The target is a 2'-5' RNA ligase family protein from Bacteria candidate phyla.

Target sequence: MAFAVELALDRESAGAVRALWRRMAEAGIRFMAESGAGPHLSLAIWDRLSIEHAIAEVTTLAAATPPVPVTFTEVRAFGAEVVYLACEPSSRLVELQRLVQARFASFGDGPWEHYKPTAWVPHCTLAMDLGPATAATALAVAATLPLPLSSRLDRMAVVQFRPVRERYSQPLSGR

Starting nanobody, numbered sequentially along the chain: QVQLQESGGGLVQPGGSLRLSCAASGTGASLILSGWYRQAPGKERELVASIFGSTYTIYAESVEGRFTISRDNVKNTLYLQMNSLKPEDTAMYYCRDDFSESWGQGTQVTVSS

The predicted pose of the binder on its target:
Amino acid sequence: MAFAVELALDRESAGAVRALWRRMAEAGIRFMAESGAGPHLSLAIWDRLSIEHAIAEVTTLAAATPPVPVTFTEVRAFGAEVVYLACEPSSRLVELQRLVQARFASFGDGPWEHYKPTAWVPHCTLAMDLGPATAATALAVAATLPLPLSSRLDRMAVVQFRPVRERYSQPLSGR
Amino acid sequence: QVQLQESGGGLVQPGGSLRLSCAASGTGASLILSGWYRQAPGKERELVASIFGSTYTIYAESVEGRFTISRDNVKNTLYLQMNSLKPEDTAMYYCRDDFSESWGQGTQVTVSS
Repeated sequence: MAFAVELALDRESAGAVRALWRRMAEAGIRFMAESGAGPHLSLAIWDRLSIEHAIAEVTTLAAATPPVPVTFTEVRAFGAEVVYLACEPSSRLVELQRLVQARFASFGDGPWEHYKPTAWVPHCTLAMDLGPATAATALAVAATLPLPLSSRLDRMAVVQFRPVRERYSQPLSGR
Repeated sequence: QVQLQESGGGLVQPGGSLRLSCAASGTGASLILSGWYRQAPGKERELVASIFGSTYTIYAESVEGRFTISRDNVKNTLYLQMNSLKPEDTAMYYCRDDFSESWGQGTQVTVSS
């Protein structure tokens, strides 16, 4: 059972992404709309995670971290399988991701290799589980989202995979 | 339950090549985020290569330029092309599917003159 630490998009930008997920589903691309997830940017993922330690650390980090402004500037793809909004990484976002890695180092088995600091590509997923035919459809639907999309990442959460369940969430309330 | 089956290991001379395959089966087997790991006797398991989708790849420094990870989503199979093999590449090689948290049982690669 895998766990992520995620930053949530603010209500307005999350609304835009959820509307896009619904348009994806209308075109037969249902993964994100049916996932139970909210629009988010994952900082890291672990195979096992001490939930008690993760909750305590998220409580501390969220209280010390102000909301993180981000701008999603383009739609990109990881091969033909994943379509996402590319986030321009600020130094604040990169430093927060590195801090989470350092603070969680002893809490679980991971992080997953593509979430290690040297490999991490910050993103908000628009579509997953695509093949060649559905990838073209997903890109066409994703092009209907006006860009750039400004967001404030305003909550930090511990999220379980399979099923997707938010185990803990805190507002980013630092100064 | 996801099942991963590695194949393609064997004995090869230094400078030789091997291609490893990992066939995934069962509900939830996607290999969208997946990789190859290896473990030599007395050592910890280490990353060899990882792939996200079909194009975003990570390689261990020791294999970069010699090994190529790739993925066929139609066959639901992960590959590792290993060229210019060295004795230090001798290990048990394991396939992993990240989203299902599944490991294969491994395939032995031995590089020896």

Every structure and every effect on binding here is a computed prediction, not a measurement.

Does the binder attach better after Y56R/D98R? Yes, it is predicted to, and this mutant becomes the current lead. Binder Asp98 only rests against target Trp112, whereas Arg98 adds salt bridges to target Asp47 and Glu113. Binder Arg56 keeps the tyrosine's contacts except for target His114. Offering a positive charge to two acids probably helps, though neither swap is tested alone.

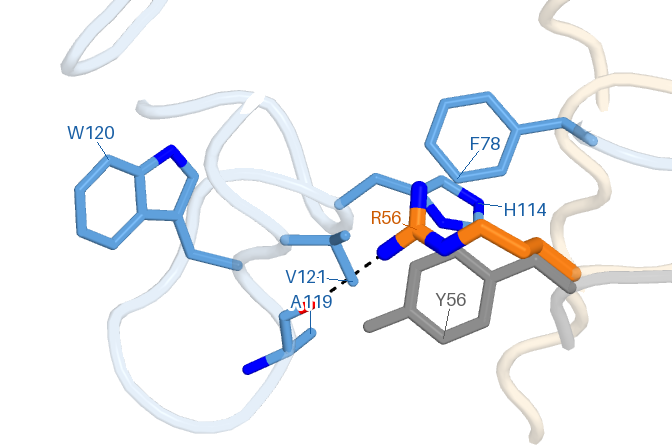
Y56R, with the old side chain in gray, the new in orange, and target residues including Phe78, His114 and Ala119 in blue. Only one of the repeated predictions is pictured each time, with dashes for its possible hydrogen bonds; only those that persist from model to model count as bonds in the text.

Is this binder improved by S50G/R56L? It appears not; predicted binding worsens sharply. In the current lead, Ser50 hydrogen-bonds to target His114, and Arg56 to the backbone of target Ala119. Neither new side chain can form such bonds, but the mutant cannot be placed reliably, so the cause is uncertain.

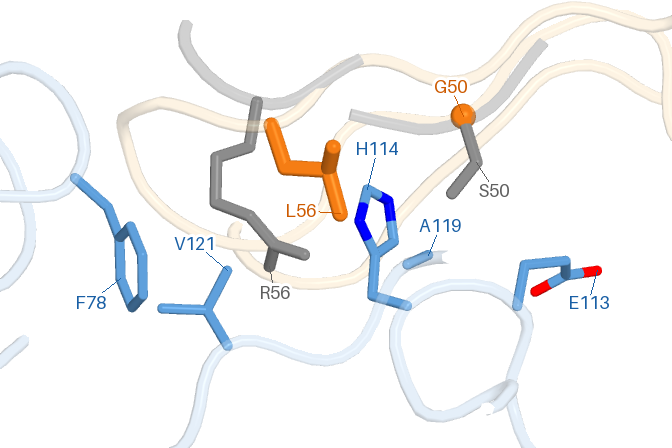
S50G/R56L laid onto the earlier pose, with target Phe78, His114 and Ala119.

How does R56F/S100Q look for binding? Unremarkable, with predicted binding about unchanged, so the current lead stays. Binder Phe56 still lies against target Phe78 and Val121, and trades a hydrogen bond to Ala119 for contact with His114, perhaps an even exchange. Binder residue 100 only grazes target Arg162 either way.

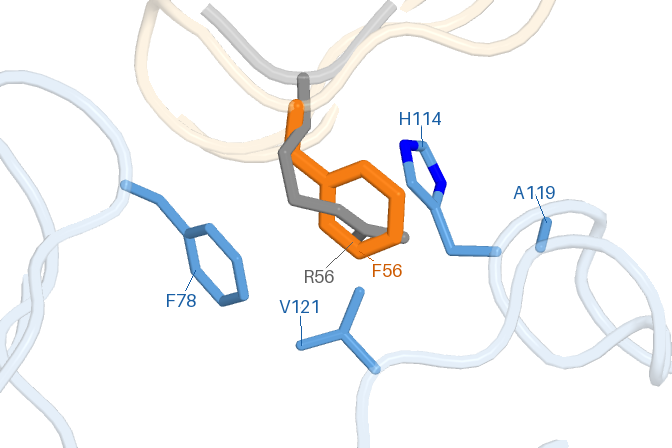
R56F beside target Phe78, His114, Ala119 and Val121.

Can you say whether the binder attaches better after I51L/S54A? It is predicted to attach far less well. Binder Ile51 and Ser54 merely brush target His114 and Gly79, respectively, and the mutant has no dependable pose. The contacts do not explain so large a loss.

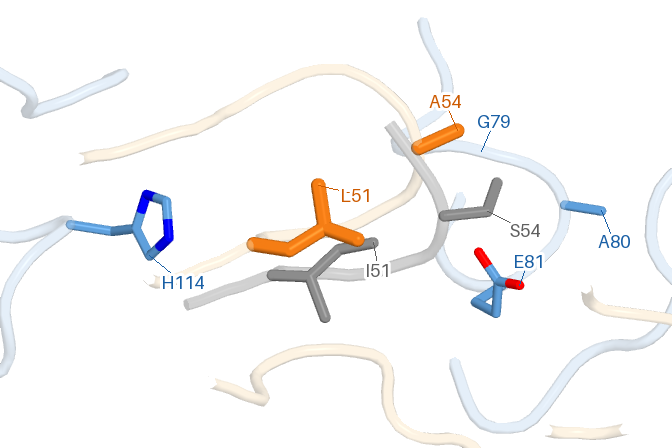
I51L/S54A with target Gly79, Glu81 and His114.

Is the binder improved by T55V/E101A? The prediction says so, and both swaps join the current lead. Binder Thr55 has no lasting contact, while the similarly shaped but nonpolar Val55 settles against target Phe78 and Gly79. Binder Ala101 gives up the glutamate's hydrogen bond to the backbone of target Ala2. The new packing may outweigh that loss.

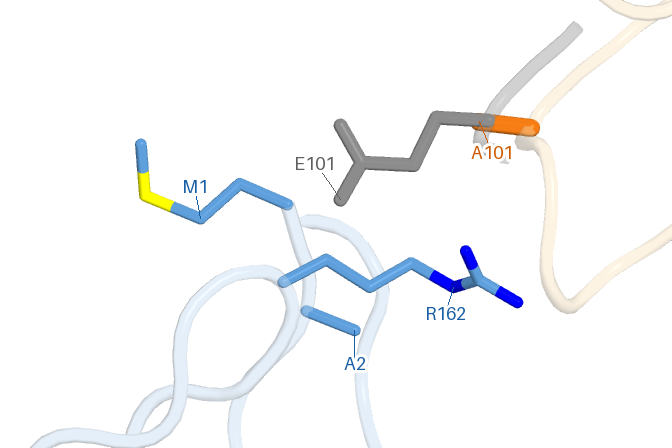
E101A near target Met1, Ala2 and Arg162.

How does F52Y/G53R look for binding? Very poor; predicted binding deteriorates greatly. Binder Phe52 sits against target Phe78, Val82 and His114, and binder Gly53 shares a backbone hydrogen bond with target Gly79. An added hydroxyl and a long, charged side chain may fit badly there, though no trustworthy pose is available to check.

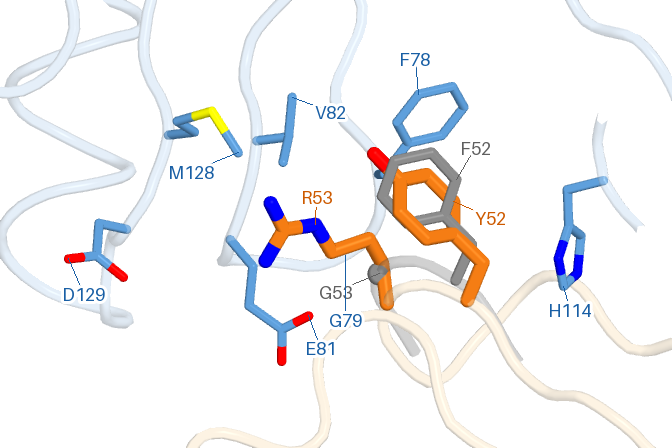
F52Y/G53R among target Phe78, Gly79, Val82 and His114.

After G53A/I58Y, does the binder attach better than before? Yes, modelled binding improves, making this the current lead. Binder Ala53 exchanges the backbone bond to target Gly79 for packing against Phe78. Binder Tyr58 keeps target Glu113 but leaves His114 and Ala119, while binder Ser50 moves its hydrogen bond from His114 to Glu113. A methyl group against an aromatic ring is a plausible gain, though the swaps are not separated.

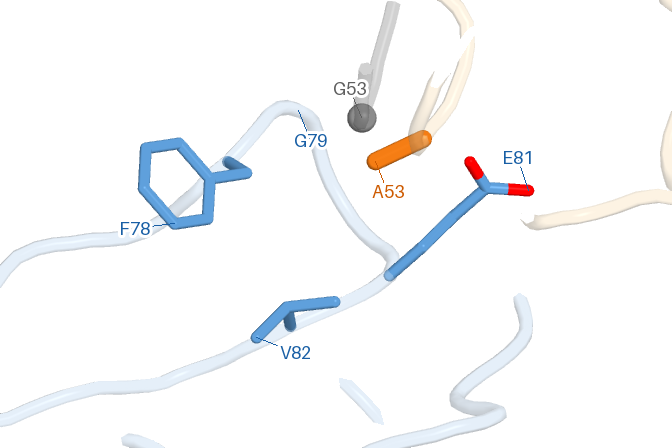
G53A with target Phe78, Gly79, Glu81 and Val82.

Does Y58E/R98G improve this binder? It appears not; computed binding is far worse. Binder Gly98 loses the arginine's salt bridges to target Asp47 and Glu113, and binder Glu58 puts an acid against that same Glu113. Both swaps probably suit this negatively charged surface poorly.

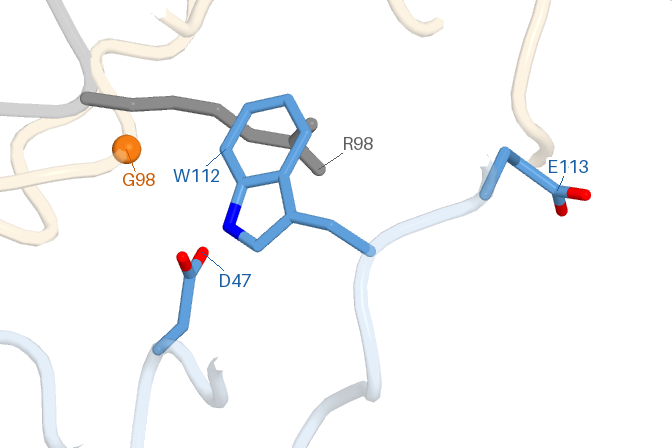
R98G facing target Asp47, Trp112 and Glu113.

What is the outlook for F52R/A53G? Poor, with a large drop in predicted binding. The swaps remove the binder's ring and methyl group from beside target Phe78 and bring a charge to a largely nonpolar patch. That may explain the drop, but the mutant's placement is too uncertain to tell.

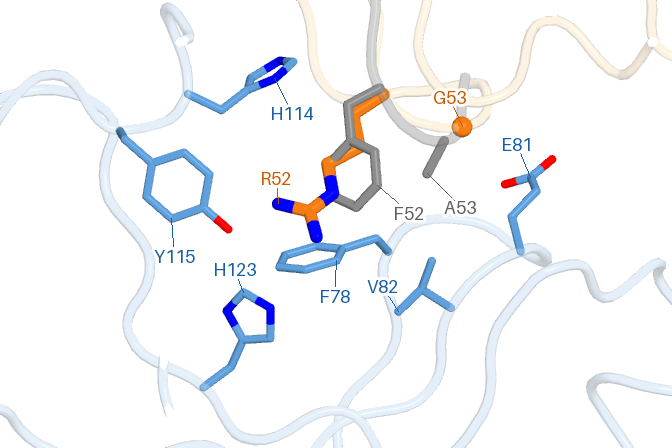
F52R/A53G with target Phe78, Val82 and His114.

Does the binder hold the target better after I32V/S54L? No, it is expected to hold less well. Binder Val32, shorter than isoleucine, no longer reaches target Met128. Binder Leu54 touches target Glu81 but cannot supply the serine's hydrogen bond, and binder Val55 slips off target Phe78. Any of these losses could contribute.

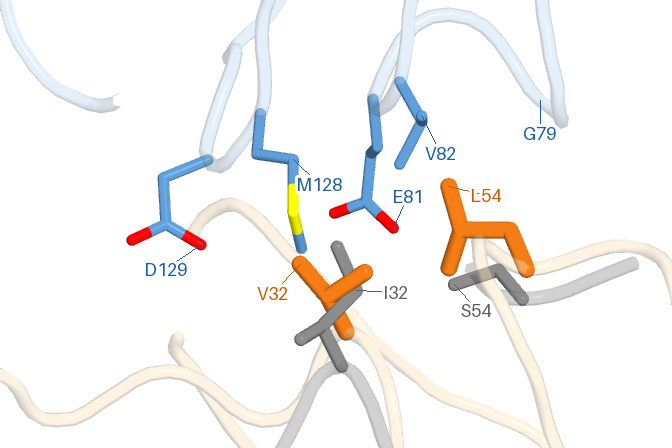
I32V/S54L near target Glu81, Met128 and Asp129.

Is the binder improved by F52W/Y58E? Apparently not; predicted binding falls steeply. Binder Trp52 still meets target Phe78, Val82 and His114, and binder Glu58 still meets target Glu113, so the contacts alone give no explanation. Repulsion between the glutamates would fit both Y58E mutants, though the larger ring may also cost something.

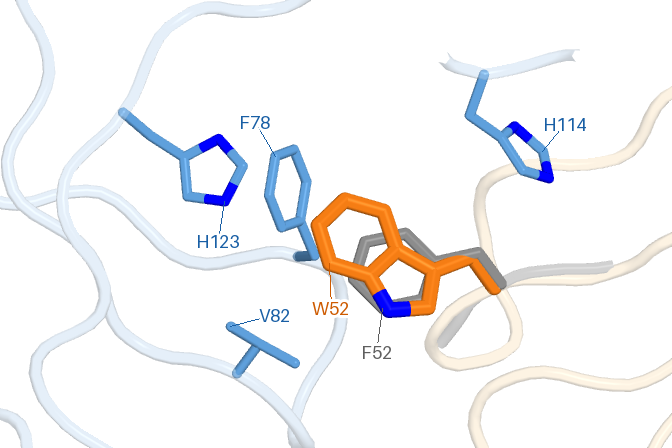
F52W among target Phe78, Val82, His114 and His123.

How does G28I/Y58F look for binding? Neutral in the prediction, so neither swap is kept. Binder residue 28 hardly reaches target Arg162 in either form. Binder Phe58 retains target Glu113 and adds His114 and Ala119, and the level result suggests that the tyrosine's hydroxyl is dispensable.

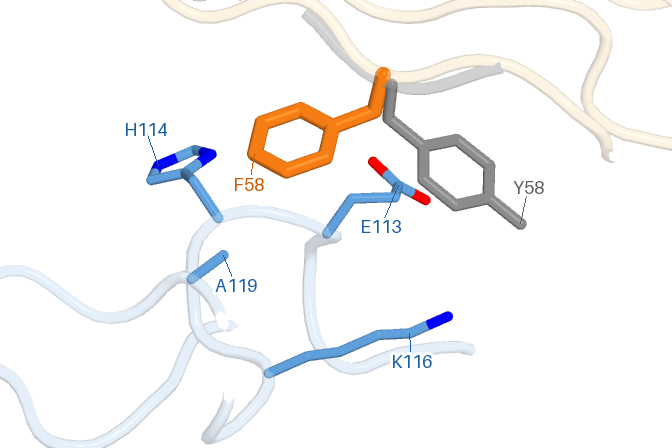
Y58F beside target Glu113, His114, Lys116 and Ala119.

Would the binder attach better with S54E/R96K? No, predicted attachment is weaker. Binder Glu54 hydrogen-bonds to target Glu81 through its backbone, but brings a like charge close where serine is neutral. Binder Lys96 preserves the salt bridge to target Asp47, which makes repulsion at position 54 the likelier cause.

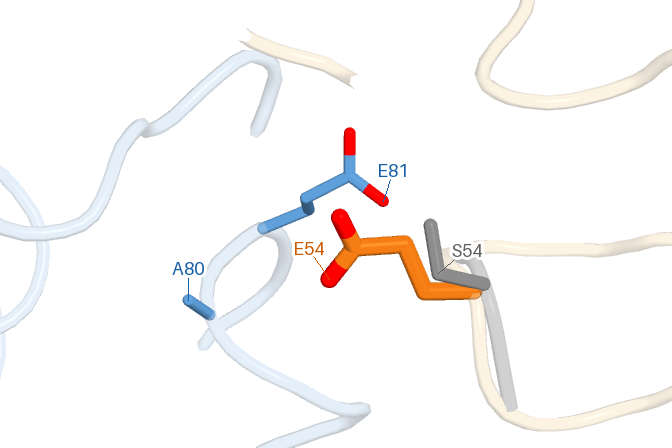
S54E next to target Ala80 and Glu81.

Is A53L/F99Y an improvement? It appears not; modelled binding is much worse. Binder Leu53 reaches target Val82 as well as Phe78, while binder Phe52 leaves both for target Trp112, Tyr115 and His123. Binder Tyr99 keeps the phenylalanine's partners. The bulky leucine seems to displace its neighbor, although the new hydroxyl may matter too.

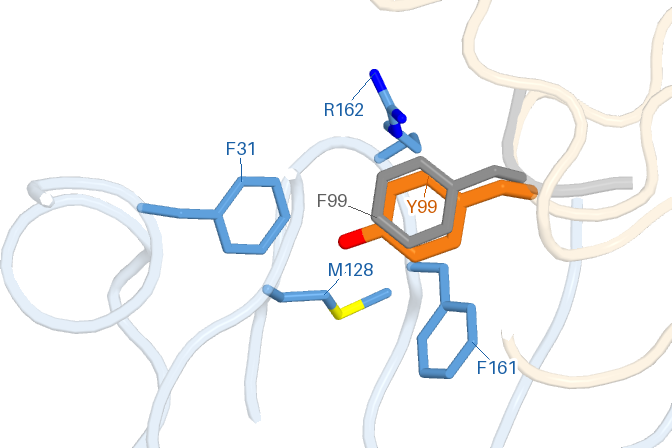
F99Y with target Phe31, Met128, Phe161 and Arg162.

How does binding look with G28L/A53G? Poor; it is predicted to deteriorate severely. Binder Gly53 loses the alanine's contact with target Phe78, and binder Phe52 parts from target His114. Binder residue 28 has little contact before or after, so the missing methyl, or glycine's greater flexibility, is the likelier cause.

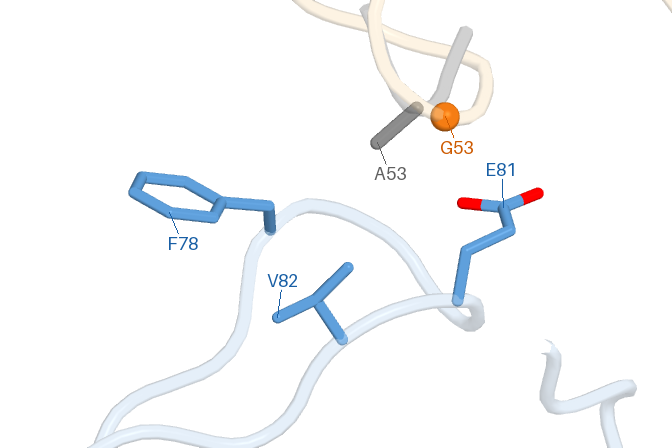
A53G near target Phe78, Glu81 and Val82.

Does S54F/R98K make the binder attach better? No, it is computed to attach far less well. Binder Phe54 replaces a hydrogen bond to target Glu81 with simple packing. Binder Lys98 bridges to target Glu113 but not Asp47, suggesting that arginine's broad charged group spans the two acids better.

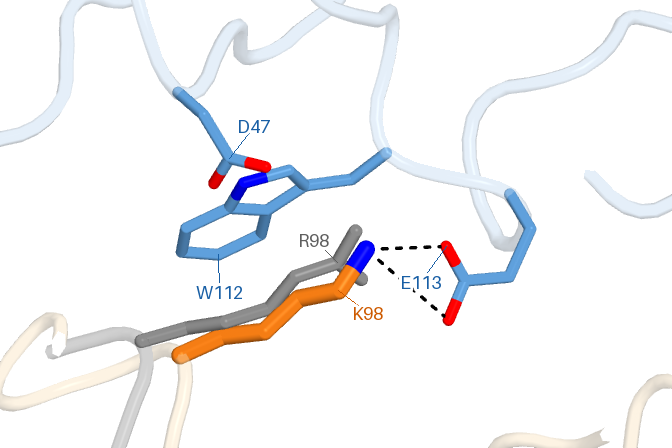
R98K with target Asp47, Trp112 and Glu113.

Is this binder improved by R98M/F99L? It seems not; predicted binding worsens greatly. Binder Met98 stays against target Trp112 but has no charge for salt bridges. Binder Phe99 nestles against target Phe31, Phe161 and Arg162, whereas the smaller Leu99 only skims the surface. Both losses may count.

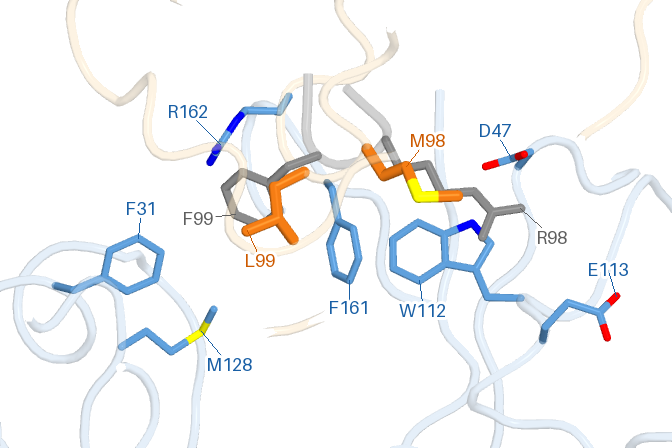
R98M/F99L among target Asp47, Trp112, Glu113, Phe161 and Arg162.

How does L33S/D97E look for binding? Promising: predicted binding improves, and both swaps are kept. Binder Ser33 touches target Trp112 as the leucine does, and binder Glu97 just reaches target Arg162, where aspartate has no steady partner. The benefit may be indirect, since binder Phe99 gains a backbone hydrogen bond with target Ala2, and binder Arg56 and Ala101 pick up target His114 and Met1, respectively.

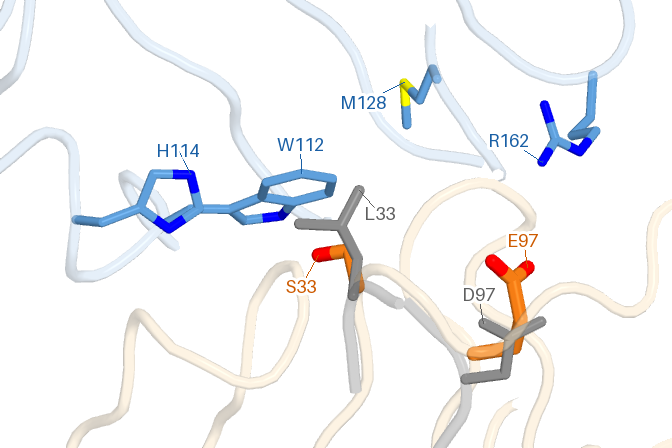
L33S/D97E with target Trp112, His114, Met128 and Arg162.

The best design overall carries L33S/G53A/T55V/Y56R/I58Y/D97E/D98R/E101A. Its interface is modelled with confidence, and it is predicted to bind far better than the starting nanobody.

Final sequence: QVQLQESGGGLVQPGGSLRLSCAASGTGASLISSGWYRQAPGKERELVASIFASVRTYYAESVEGRFTISRDNVKNTLYLQMNSLKPEDTAMYYCRERFSASWGQGTQVTVSS

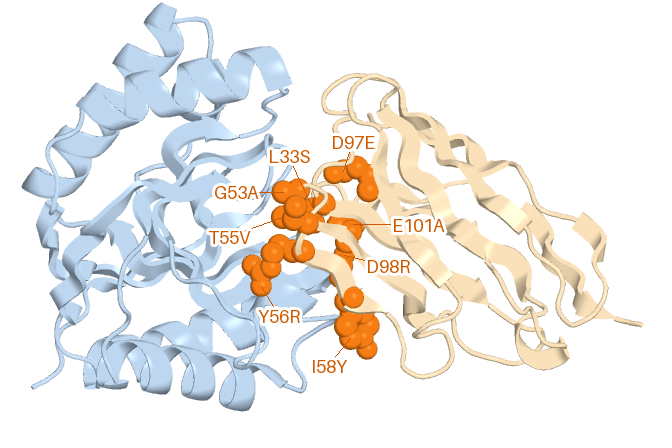
The whole final complex, with the target in pale blue, the binder in pale orange and the side chains that differ from the start as orange spheres.

Against this target, the predictions favor positive charge opposite the acids. In the binder's CDR3, Arg98 spans target Asp47 and Glu113, and Arg96 also pairs with Asp47. Target Glu81 takes a salt bridge from the binder's framework Arg71 and a hydrogen bond from its small, neutral Ser54.

They also favor closely fitted nonpolar side chains. The binder's CDR2 sets Phe52, Ala53 and Val55 around target Phe78, and its aromatic Phe99 lies against target Trp112, Met128, Phe161 and Arg162. Binder position 56 appears to accept arginine or phenylalanine, and position 58 tyrosine or phenylalanine.

Because the swaps come in pairs, individual effects remain inferences. Still, the predictions argue against acids at binder positions 54 and 58, against anything smaller or much larger than alanine at 53, and against giving up Phe52, Ser54, Arg98 or Phe99.